# Fitting an antibody around a tryptophan

A tryptophan on a helix, with arginines close by, marks this site on a peptidoglycan binding-like domain-containing protein from a Gammaproteobacteria bacterium. The binder is an antibody Fv, and both its chains reach that tryptophan. Every structure and outcome here is a computational prediction, with no assay behind it.

Target: MLNGLLVSLMPDRLRAESPRVQITDGERQTALRRETIRRVQSRLQQRGLYGGAIDGRYTEATRSALIAFQSDLDFETTGFPDQTTLWRLLRN

Starting design: VH: QVQLQQSGPGLVKPSGTLSLTCAVSGAPKSKNYLWSWVRQSPGRGLEWIGGIYHRGDTNYSPSLKSRVTMSVDQPKNQFSLHLTSVTAADTAVYYCARAYGTSVYWGQGTLVTVSS VL: DIQLTQSPSSLSVSVGDRVTITCRASQAEGYELAWYQQKPGKAPKLLLYADSSPQSGVPSRFSGSGSGTDFTLTISSLQPEDFATYYCQHIENPSFFGGGTKVEIK

Structure prediction before any mutation:
């Protein structure tokens, strides 16, 4: 957790930068905010695909749930949170 | 190797229908690609029109949804846009795009002018 | 309804300059943004996914950051091929593009 004093000391970046979690799949990598991963986990739980904690940790349980979602929709089944997967999963 | 080729008329009369097709070369499998249309008016930025997953799930820009339809012809590997009741405000360069995983491919762009 | 405001709308810069482009979201939700480069007559090219994650082949001089509603794209030392228009886009709601920032030679 960053408090206001620590955020104000950050250099030219945003004052309230959220922690990012590195996610890889072969050569591909991305760094999603922990908040974004919590949203992914919550949506996967609502679909009955994820039973773990909504904690923003990209564990094997989260990856397996995303693979199941991707498989159900005939997406690339990598467990990687690509654009195609996120747009479908996170849209209302 | 994926190549997106756009086709369709570059001139459309007011109140008519703008119709564009995006054809894919290469060997796309029966995968649930995300197809999109984006347009860019002269001197303006990019505007997303809508998208359709290869298996038919669609979502359109709220501002255009009453006038837009998109379709995929799976055997022909073709993705189409229809925008009805056009006005001069619909004059733009139209781009198709296809996304799968982290890969995004774009068409070459088609200038469509709405004029008498 | 989310608006993305890019600033500045244009820049006149020289080769070697550090360039900073800002995209501000109208709402305080922590979104992931994509950054695109577009040269005249060409389709946009995706540079960064999820604020700071470069696509394959994107030079290291391109970097991004973002938190809350404020996001930046930085070109650490502008090269001649970087003169272009840059756009941000909301990755979860693709209807939301920034208005663009034209980077042109001084």
């Amino acid at each position: 957790m960053l408090n206001g004093l620590l955020v104000s000391l950050m250099p030219d970046r945003l004052r309230a930068e959220s922690p990012r979690v590195q996610i890889t799949d072969g050569e591909r990598q991305t760094a999603l905010r922990r908040e974004t991963i919590r949203r992914v986990q919550s949506r996967l739980q609502q679909r009955g695909l994820y039973g773990g904690a909504i904690d923003g940790r990209y564990t094997e349980a989260t990856r397996s749930a995303l693979i199941a979602f991707q498989s159900d929709l005939d997406f690339e089944t990598t467990g990687f949170p690509d654009q195609t997967t996120l747009w479908r999963l996170l849209r209302n | 190797q994926v190549q997106l080729q756009q086709s369709g008329p570059g001139l459309v009369k007011p109140s008519g229908t703008l119709s564009l097709t995006c054809a894919v070369s290469g060997a796309p499998k029966s995968k649930n690609y995300l197809w999109s249309w984006v347009r860019q008016s002269p001197g303006r930025g990019l505007e997303w029109i809508g998208g359709i997953y290869h298996r038919g799930d669609t979502n359109y820009s709220p501002s255009l949804k009453s006038r837009v339809t998109m379709s995929v012809d799976q055997p022909k590997n073709q993705f189409s846009l229809h925008l009805t009741s056009v006005t001069a405000a619909d004059t733009a360069v139209y781009y198709c795009a296809r996304a799968y995983g982290t890969s995004v491919y774009w068409g070459q762009g088609t200038l469509v002018t709405v004029s008498s | 309804d989310i608006q993305l405001t890019q600033s500045p709308s244009s820049l006149s810069v020289s080769v070697g300059d550090r360039v900073t482009i800002t995209c501000r979201a109208s709402q305080a939700e922590g979104y992931e943004l994509a950054w695109y480069q577009q040269k005249p007559g060409k389709a946009p090219k995706l540079l960064l996914y999820a604020d700071s994650s470069p696509q394959s082949g994107v030079p290291s001089r391109f970097s991004g950051s973002g938190s809350g509603t404020d996001f930046t794209l930085t070109i650490s030392s502008l090269q001649p091929e970087d003169f272009a228009t840059y756009y941000c886009q909301h990755i979860e709601n693709p209807s939301f593009f920034g208005g663009g920032t034209k980077v042109e030679i001084k």

Binder residues carry H: for the heavy chain or L: for the light chain, while unprefixed residues, like the tryptophan W87, belong to the target. Numbering runs sequentially along each chain.

## The heavy-chain loops and their light-chain neighbours

Problem: H:V104 only grazes Q83. Is the swap H:V104D affinity-enhancing, affinity-reducing or neutral?

Solution: Neutral, by prediction, so the starting design stays. The aspartate finds no steady partner. The pose shifts, with H:Y33 gaining a hydrogen bond to E76 as H:Y100 loses one, so the changes may cancel.

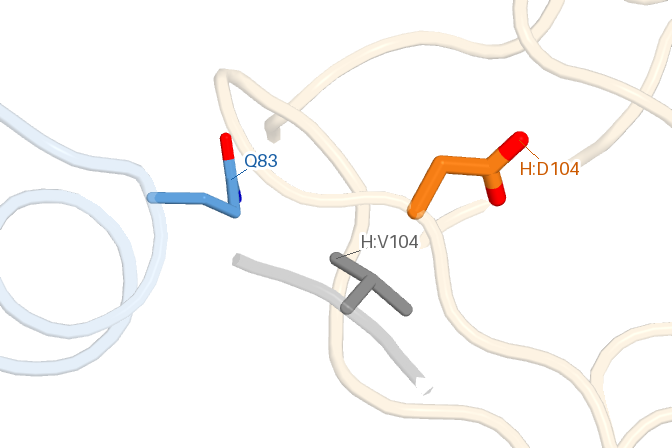
H:V104D near Q83, with the old side chain gray, the new one orange and the target blue. Dashes in these pictures mark polar contacts in a single prediction; only those that persist from model to model count as bonds in the text.

Problem: H:Y53 rests against F75, T84, W87 and R88, and the L:Y31 backbone hydrogen-bonds to R33. Should H:Y53D with L:Y31T be avoided?

Solution: No, the pair boosts predicted binding and becomes the best design so far. H:D53 forms a salt bridge with R88, L:T31 keeps the backbone bond, and H:K31 gains a salt bridge to D74. Charge pairing may explain the gain, though neither swap is tested alone.

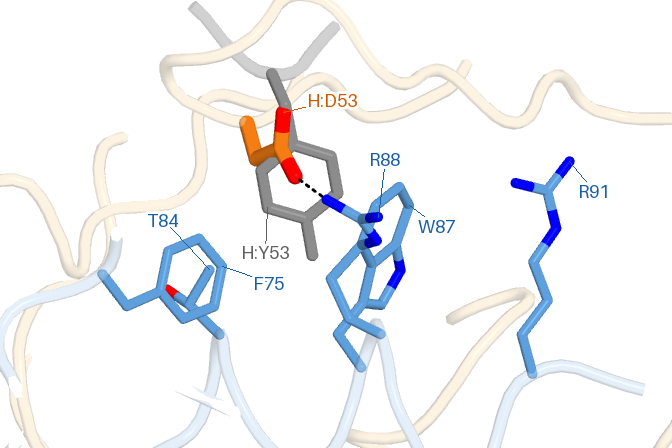
H:Y53D with F75, T84, W87, R88 and R91.

Problem: H:Y100 brushes R28 and E76, while L:E92 pairs with R39 and touches L90. In what direction, if any, would H:Y100F with L:E92R move binding?

Solution: Downward in the model, so both are dropped. H:F100 skims T84 and the pose shifts. L:R92 sits near R39 and R43, making repulsion a plausible contributor.

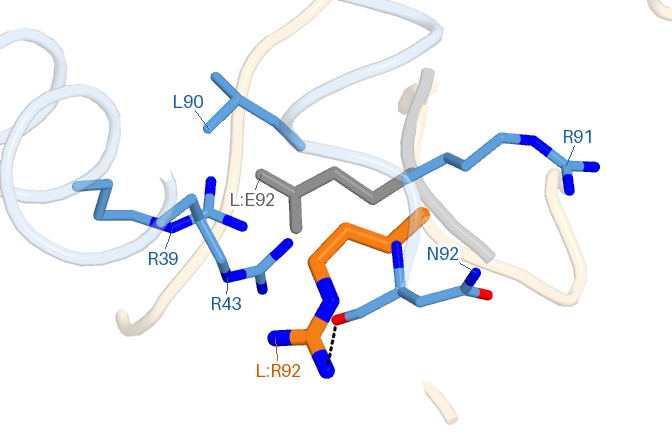
L:E92R near R39, R43 and L90, with the old binder laid onto the new pose.

Problem: H:G101 shares a backbone-to-backbone hydrogen bond with Q83. True or false: with H:G101L, the binder no longer binds as well as the best design so far.

Solution: False; it is predicted to bind better, and the swap is kept. Leucine preserves that bond and reaches R28 and F80, probably covering surface that glycine leaves bare.

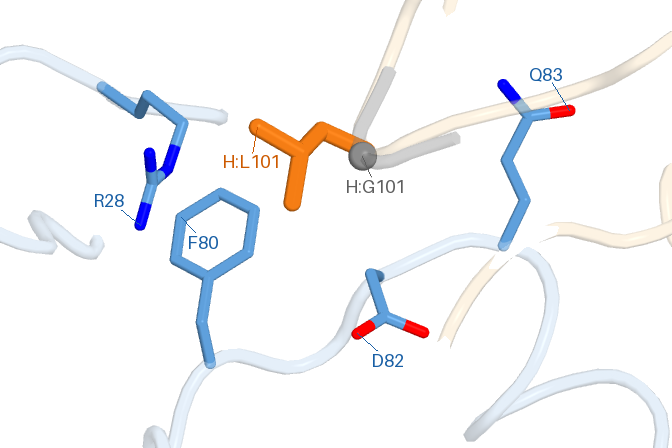
H:G101L with R28, F80, D82 and Q83.

Problem: H:V104 has slight contact with Q83, and the L:G30 backbone hydrogen-bonds to E35 and R39. Is H:V104F with L:G30E affinity-enhancing, affinity-reducing or neutral?

Solution: Strongly affinity-reducing, as computed, and neither is kept. H:F104 still hardly meets Q83, and the backbone-to-backbone bond from H:L101 is lost. L:E30 presses against the like-charged E35. Either swap could be responsible.

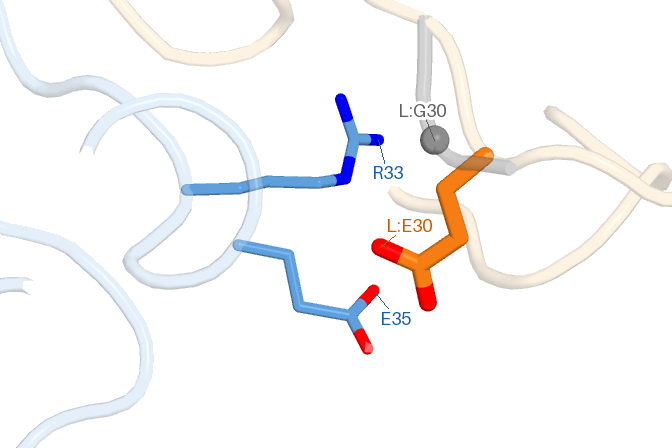
L:G30E beside R33 and E35.

Problem: H:Y100 lightly contacts E76 and Q83, and L:E92 forms a salt bridge with R39. Should H:Y100P with L:E92L be avoided?

Solution: Yes, predicted binding drops. Proline only brushes Q83, and L:L92 trades the salt bridge for nonpolar contact with L86. This mutant alone cannot separate their effects.

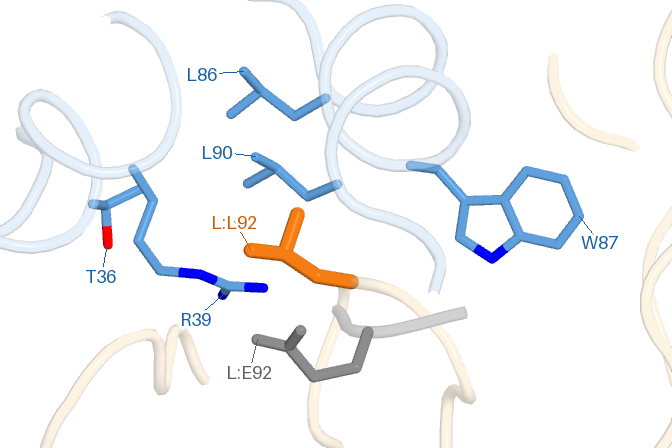
L:E92L with T36, R39, L86, W87 and L90.

Problem: Start again from H:Y100, at the fringe of E76 and Q83. Which way, if any, would H:Y100P alone move binding?

Solution: Sharply downward, by prediction, so tyrosine stays. Proline makes no steady contact, while H:A99 loses Q83 and H:L101 loses R28, suggesting a disturbed loop. The previous mutant suffers less, so L:E92L may have softened the damage.

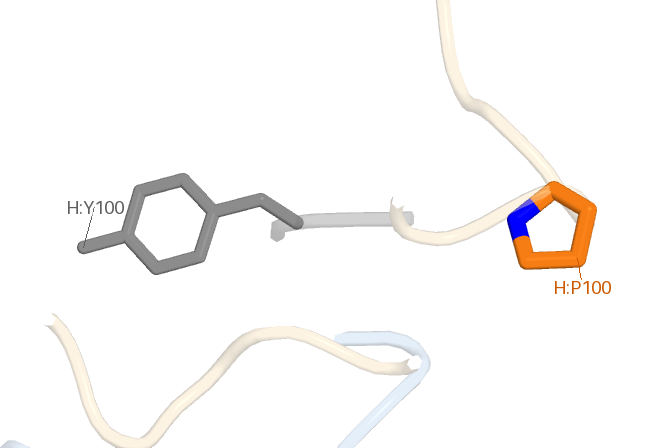
H:Y100P, with the old binder laid onto the new pose and no target residue close enough to draw.

## Along the W87 helix and the loop before it

Problem: The framework residue L:Y49 lies against Q83. True or false: L:Y49L binds less well than the best design so far.

Solution: False; modelled binding is about the same, and the swap is not adopted. Leucine also meets Q83, so this contact apparently needs no aromatic ring.

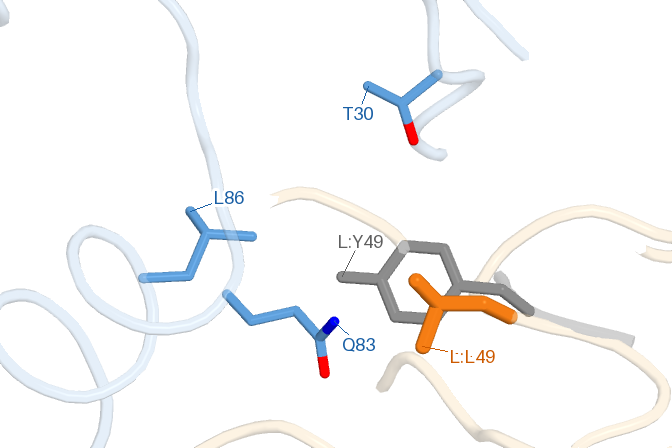
L:Y49L with T30, Q83 and L86.

Problem: H:G51 just reaches W87. Does H:G51V enhance affinity, reduce it or leave it alone?

Solution: It greatly reduces predicted affinity and is discarded. Valine touches W87, but H:T58 and H:N59 lose contacts with R91, and H:R55 ends up near the like-charged R88. The added bulk probably displaces the loop.

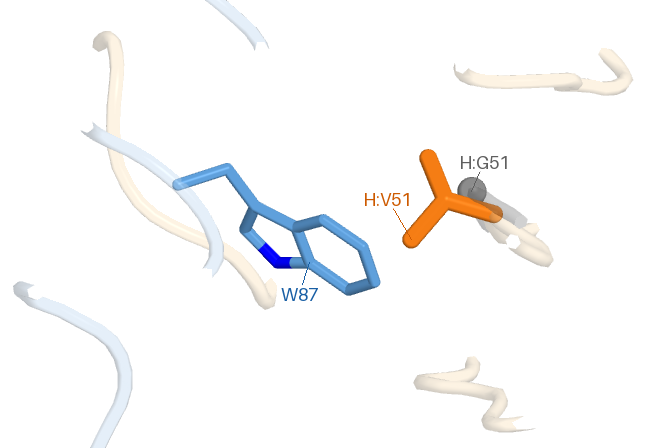
H:G51V beside W87.

Problem: H:D53 pairs with R88, and H:Y100 grazes E76 and Q83. Should H:D53N with H:Y100W be avoided?

Solution: Yes, computed binding falls steeply. H:N53 loses the salt bridge and only skims F75 and T84, while H:W100 has no steady partner. The backbone bonds from H:N32 and H:L34 to T84 also disappear, which may matter, but neither swap can be singled out.

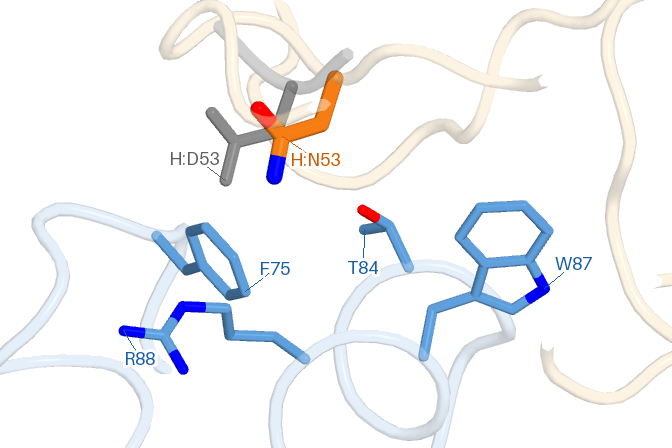
H:D53N with F75, T84, W87 and R88.

Problem: H:R55 leans on L73, and H:Y100 brushes E76 and Q83. In what direction, if any, would H:R55Y with H:Y100Q move binding?

Solution: Far downward in the model, so both are dropped. H:Y55 still meets L73, and H:Q100 grazes T84. These contacts explain little, though H:L34 losing its hold on T84 may contribute.

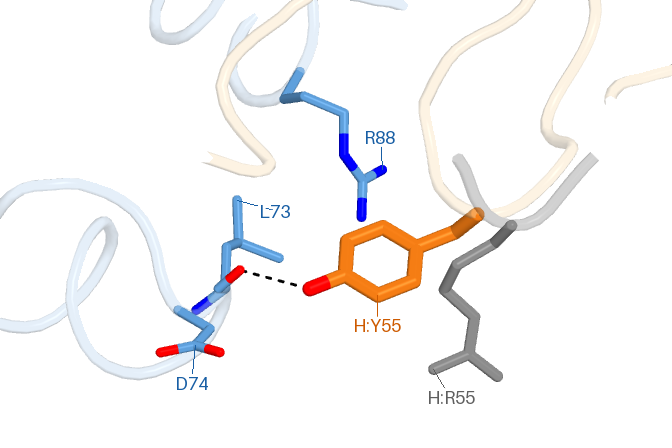
H:R55Y near L73, D74 and R88, with the old binder laid onto the new pose.

## The first loop of each chain

Problem: H:L34 sits against T84 and W87, with a backbone bond to T84, and L:A28 just touches E35. True or false: H:L34D with L:A28L binds less well than the best design so far.

Solution: True, it is expected to bind far less well and is set aside. The pose shifts, H:D34 pairs with R91, and L:L28 grazes A16. The new salt bridge may be a poor exchange for nonpolar contact at W87, although the swaps are not separated.

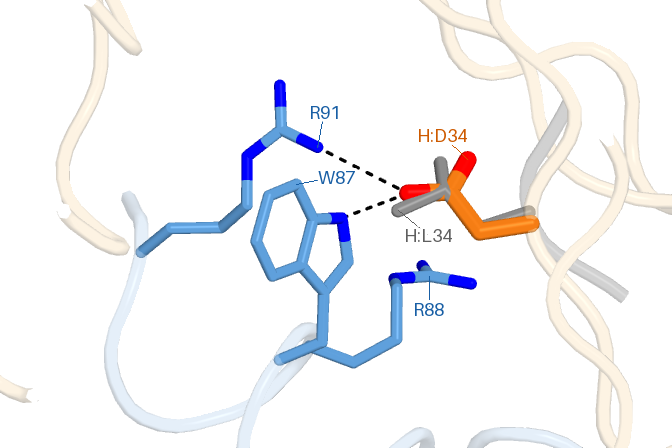
H:L34D near W87, R88 and R91, with the old binder laid onto the new pose.

Problem: H:N32 hydrogen-bonds to D82, to the E76 backbone and, through its own backbone, to T84. Is H:N32D affinity-enhancing, affinity-reducing or neutral?

Solution: Affinity-reducing, by prediction, so asparagine stays. Aspartate keeps the bonds to E76 and T84 and touches F75, but loses D82 and brings negative charge close to E76. A neutral amide likely suits these acidic neighbours better.

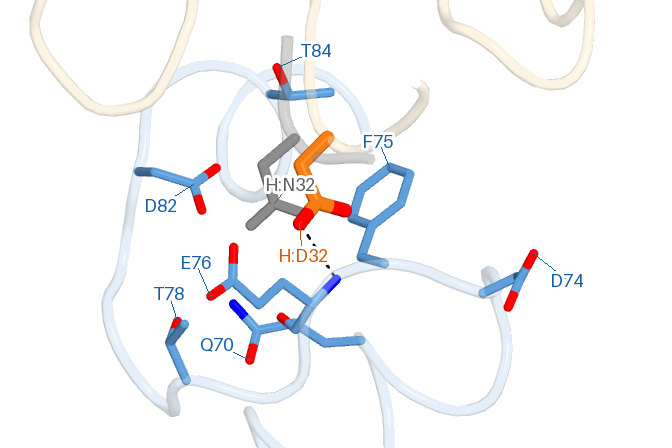
H:N32D with F75, E76, D82 and T84.

## Around R88 and R20

Problem: H:D53 pairs with R88, H:D57 pairs with R88 and R91, and L:S52 skims R20. Should the combination of H:D53L, H:D57E and L:S52T be avoided?

Solution: No, it boosts predicted binding and becomes the best design so far. H:L53 nestles against F75, W87 and R88, H:E57 keeps the salt bridges, and L:T52 settles against R20. Nonpolar contact may repay the lost charge at H:53 while H:E57 serves the arginines, but no single swap can take the credit.

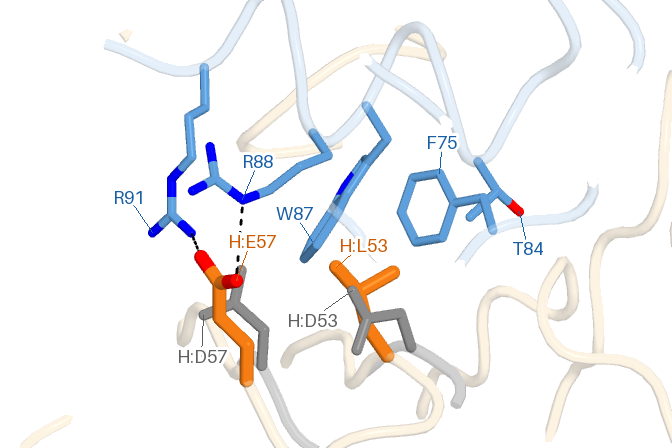
H:D53L and H:D57E with F75, T84, W87, R88 and R91.

Problem: L:E29 touches E35 and R39, L:Y49 meets Q83, and the L:A50 backbone bonds to R20. Which way, if any, would L:E29P, L:Y49F and L:A50G together move binding?

Solution: Downward, as modelled, and none is kept. L:P29 makes a backbone bond to R33, but L:F49 only brushes T30, and L:G50 only grazes R20 and A31. A looser light-chain fit is a possible cause.

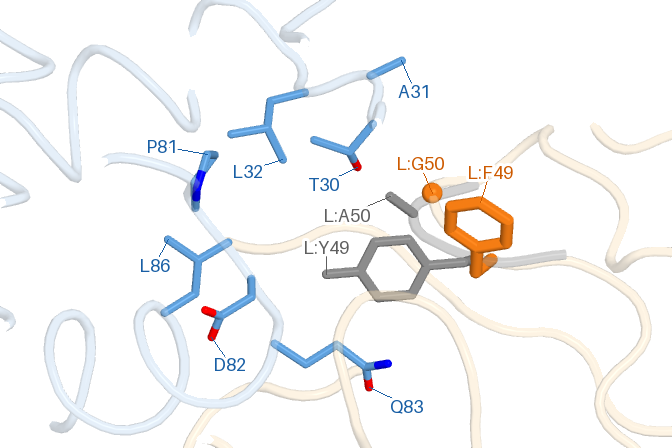
L:Y49F and L:A50G with target residues including T30, A31 and Q83.

## The whole interface

The best design overall carries H:Y53L, H:D57E, H:G101L, L:Y31T and L:S52T. It is predicted to bind far better than the start, with a confidently modelled interface.

Final design: VH: QVQLQQSGPGLVKPSGTLSLTCAVSGAPKSKNYLWSWVRQSPGRGLEWIGGILHRGETNYSPSLKSRVTMSVDQPKNQFSLHLTSVTAADTAVYYCARAYLTSVYWGQGTLVTVSS VL: DIQLTQSPSSLSVSVGDRVTITCRASQAEGTELAWYQQKPGKAPKLLLYADTSPQSGVPSRFSGSGSGTDFTLTISSLQPEDFATYYCQHIENPSFFGGGTKVEIK

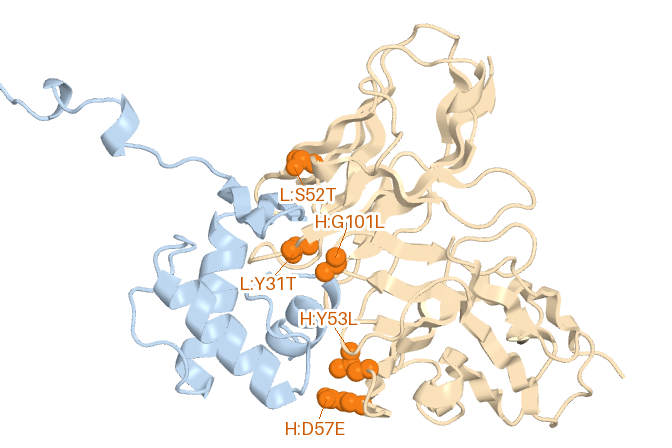
The final complex, with the target pale blue, the binder pale orange and side chains that differ from the start as orange spheres.

Around W87, the predictions favor leucines at H:34 and H:53, glycine at H:51, and an acid at H:57 facing R88 and R91. H:53 has some latitude, since aspartate also features in an improved mutant. Nearby, they favor a neutral amide at H:32 between E76 and D82, and leucine at H:101 reaching R28 while its backbone holds Q83. Tyrosine is the safest choice at H:100, where it ends up hydrogen-bonded to E76. Every mutant replacing it fares worse, although only proline is tested alone.

On the light chain, the favored design pairs acids at L:32 and L:51 with R20, and another at L:92 with R39, though no mutant shows these to be essential. The predictions argue against like charges near E35, R39 or E76, added bulk at H:51 and proline at H:100. They also suggest avoiding swaps that break the backbone bonds to Q83 and T84.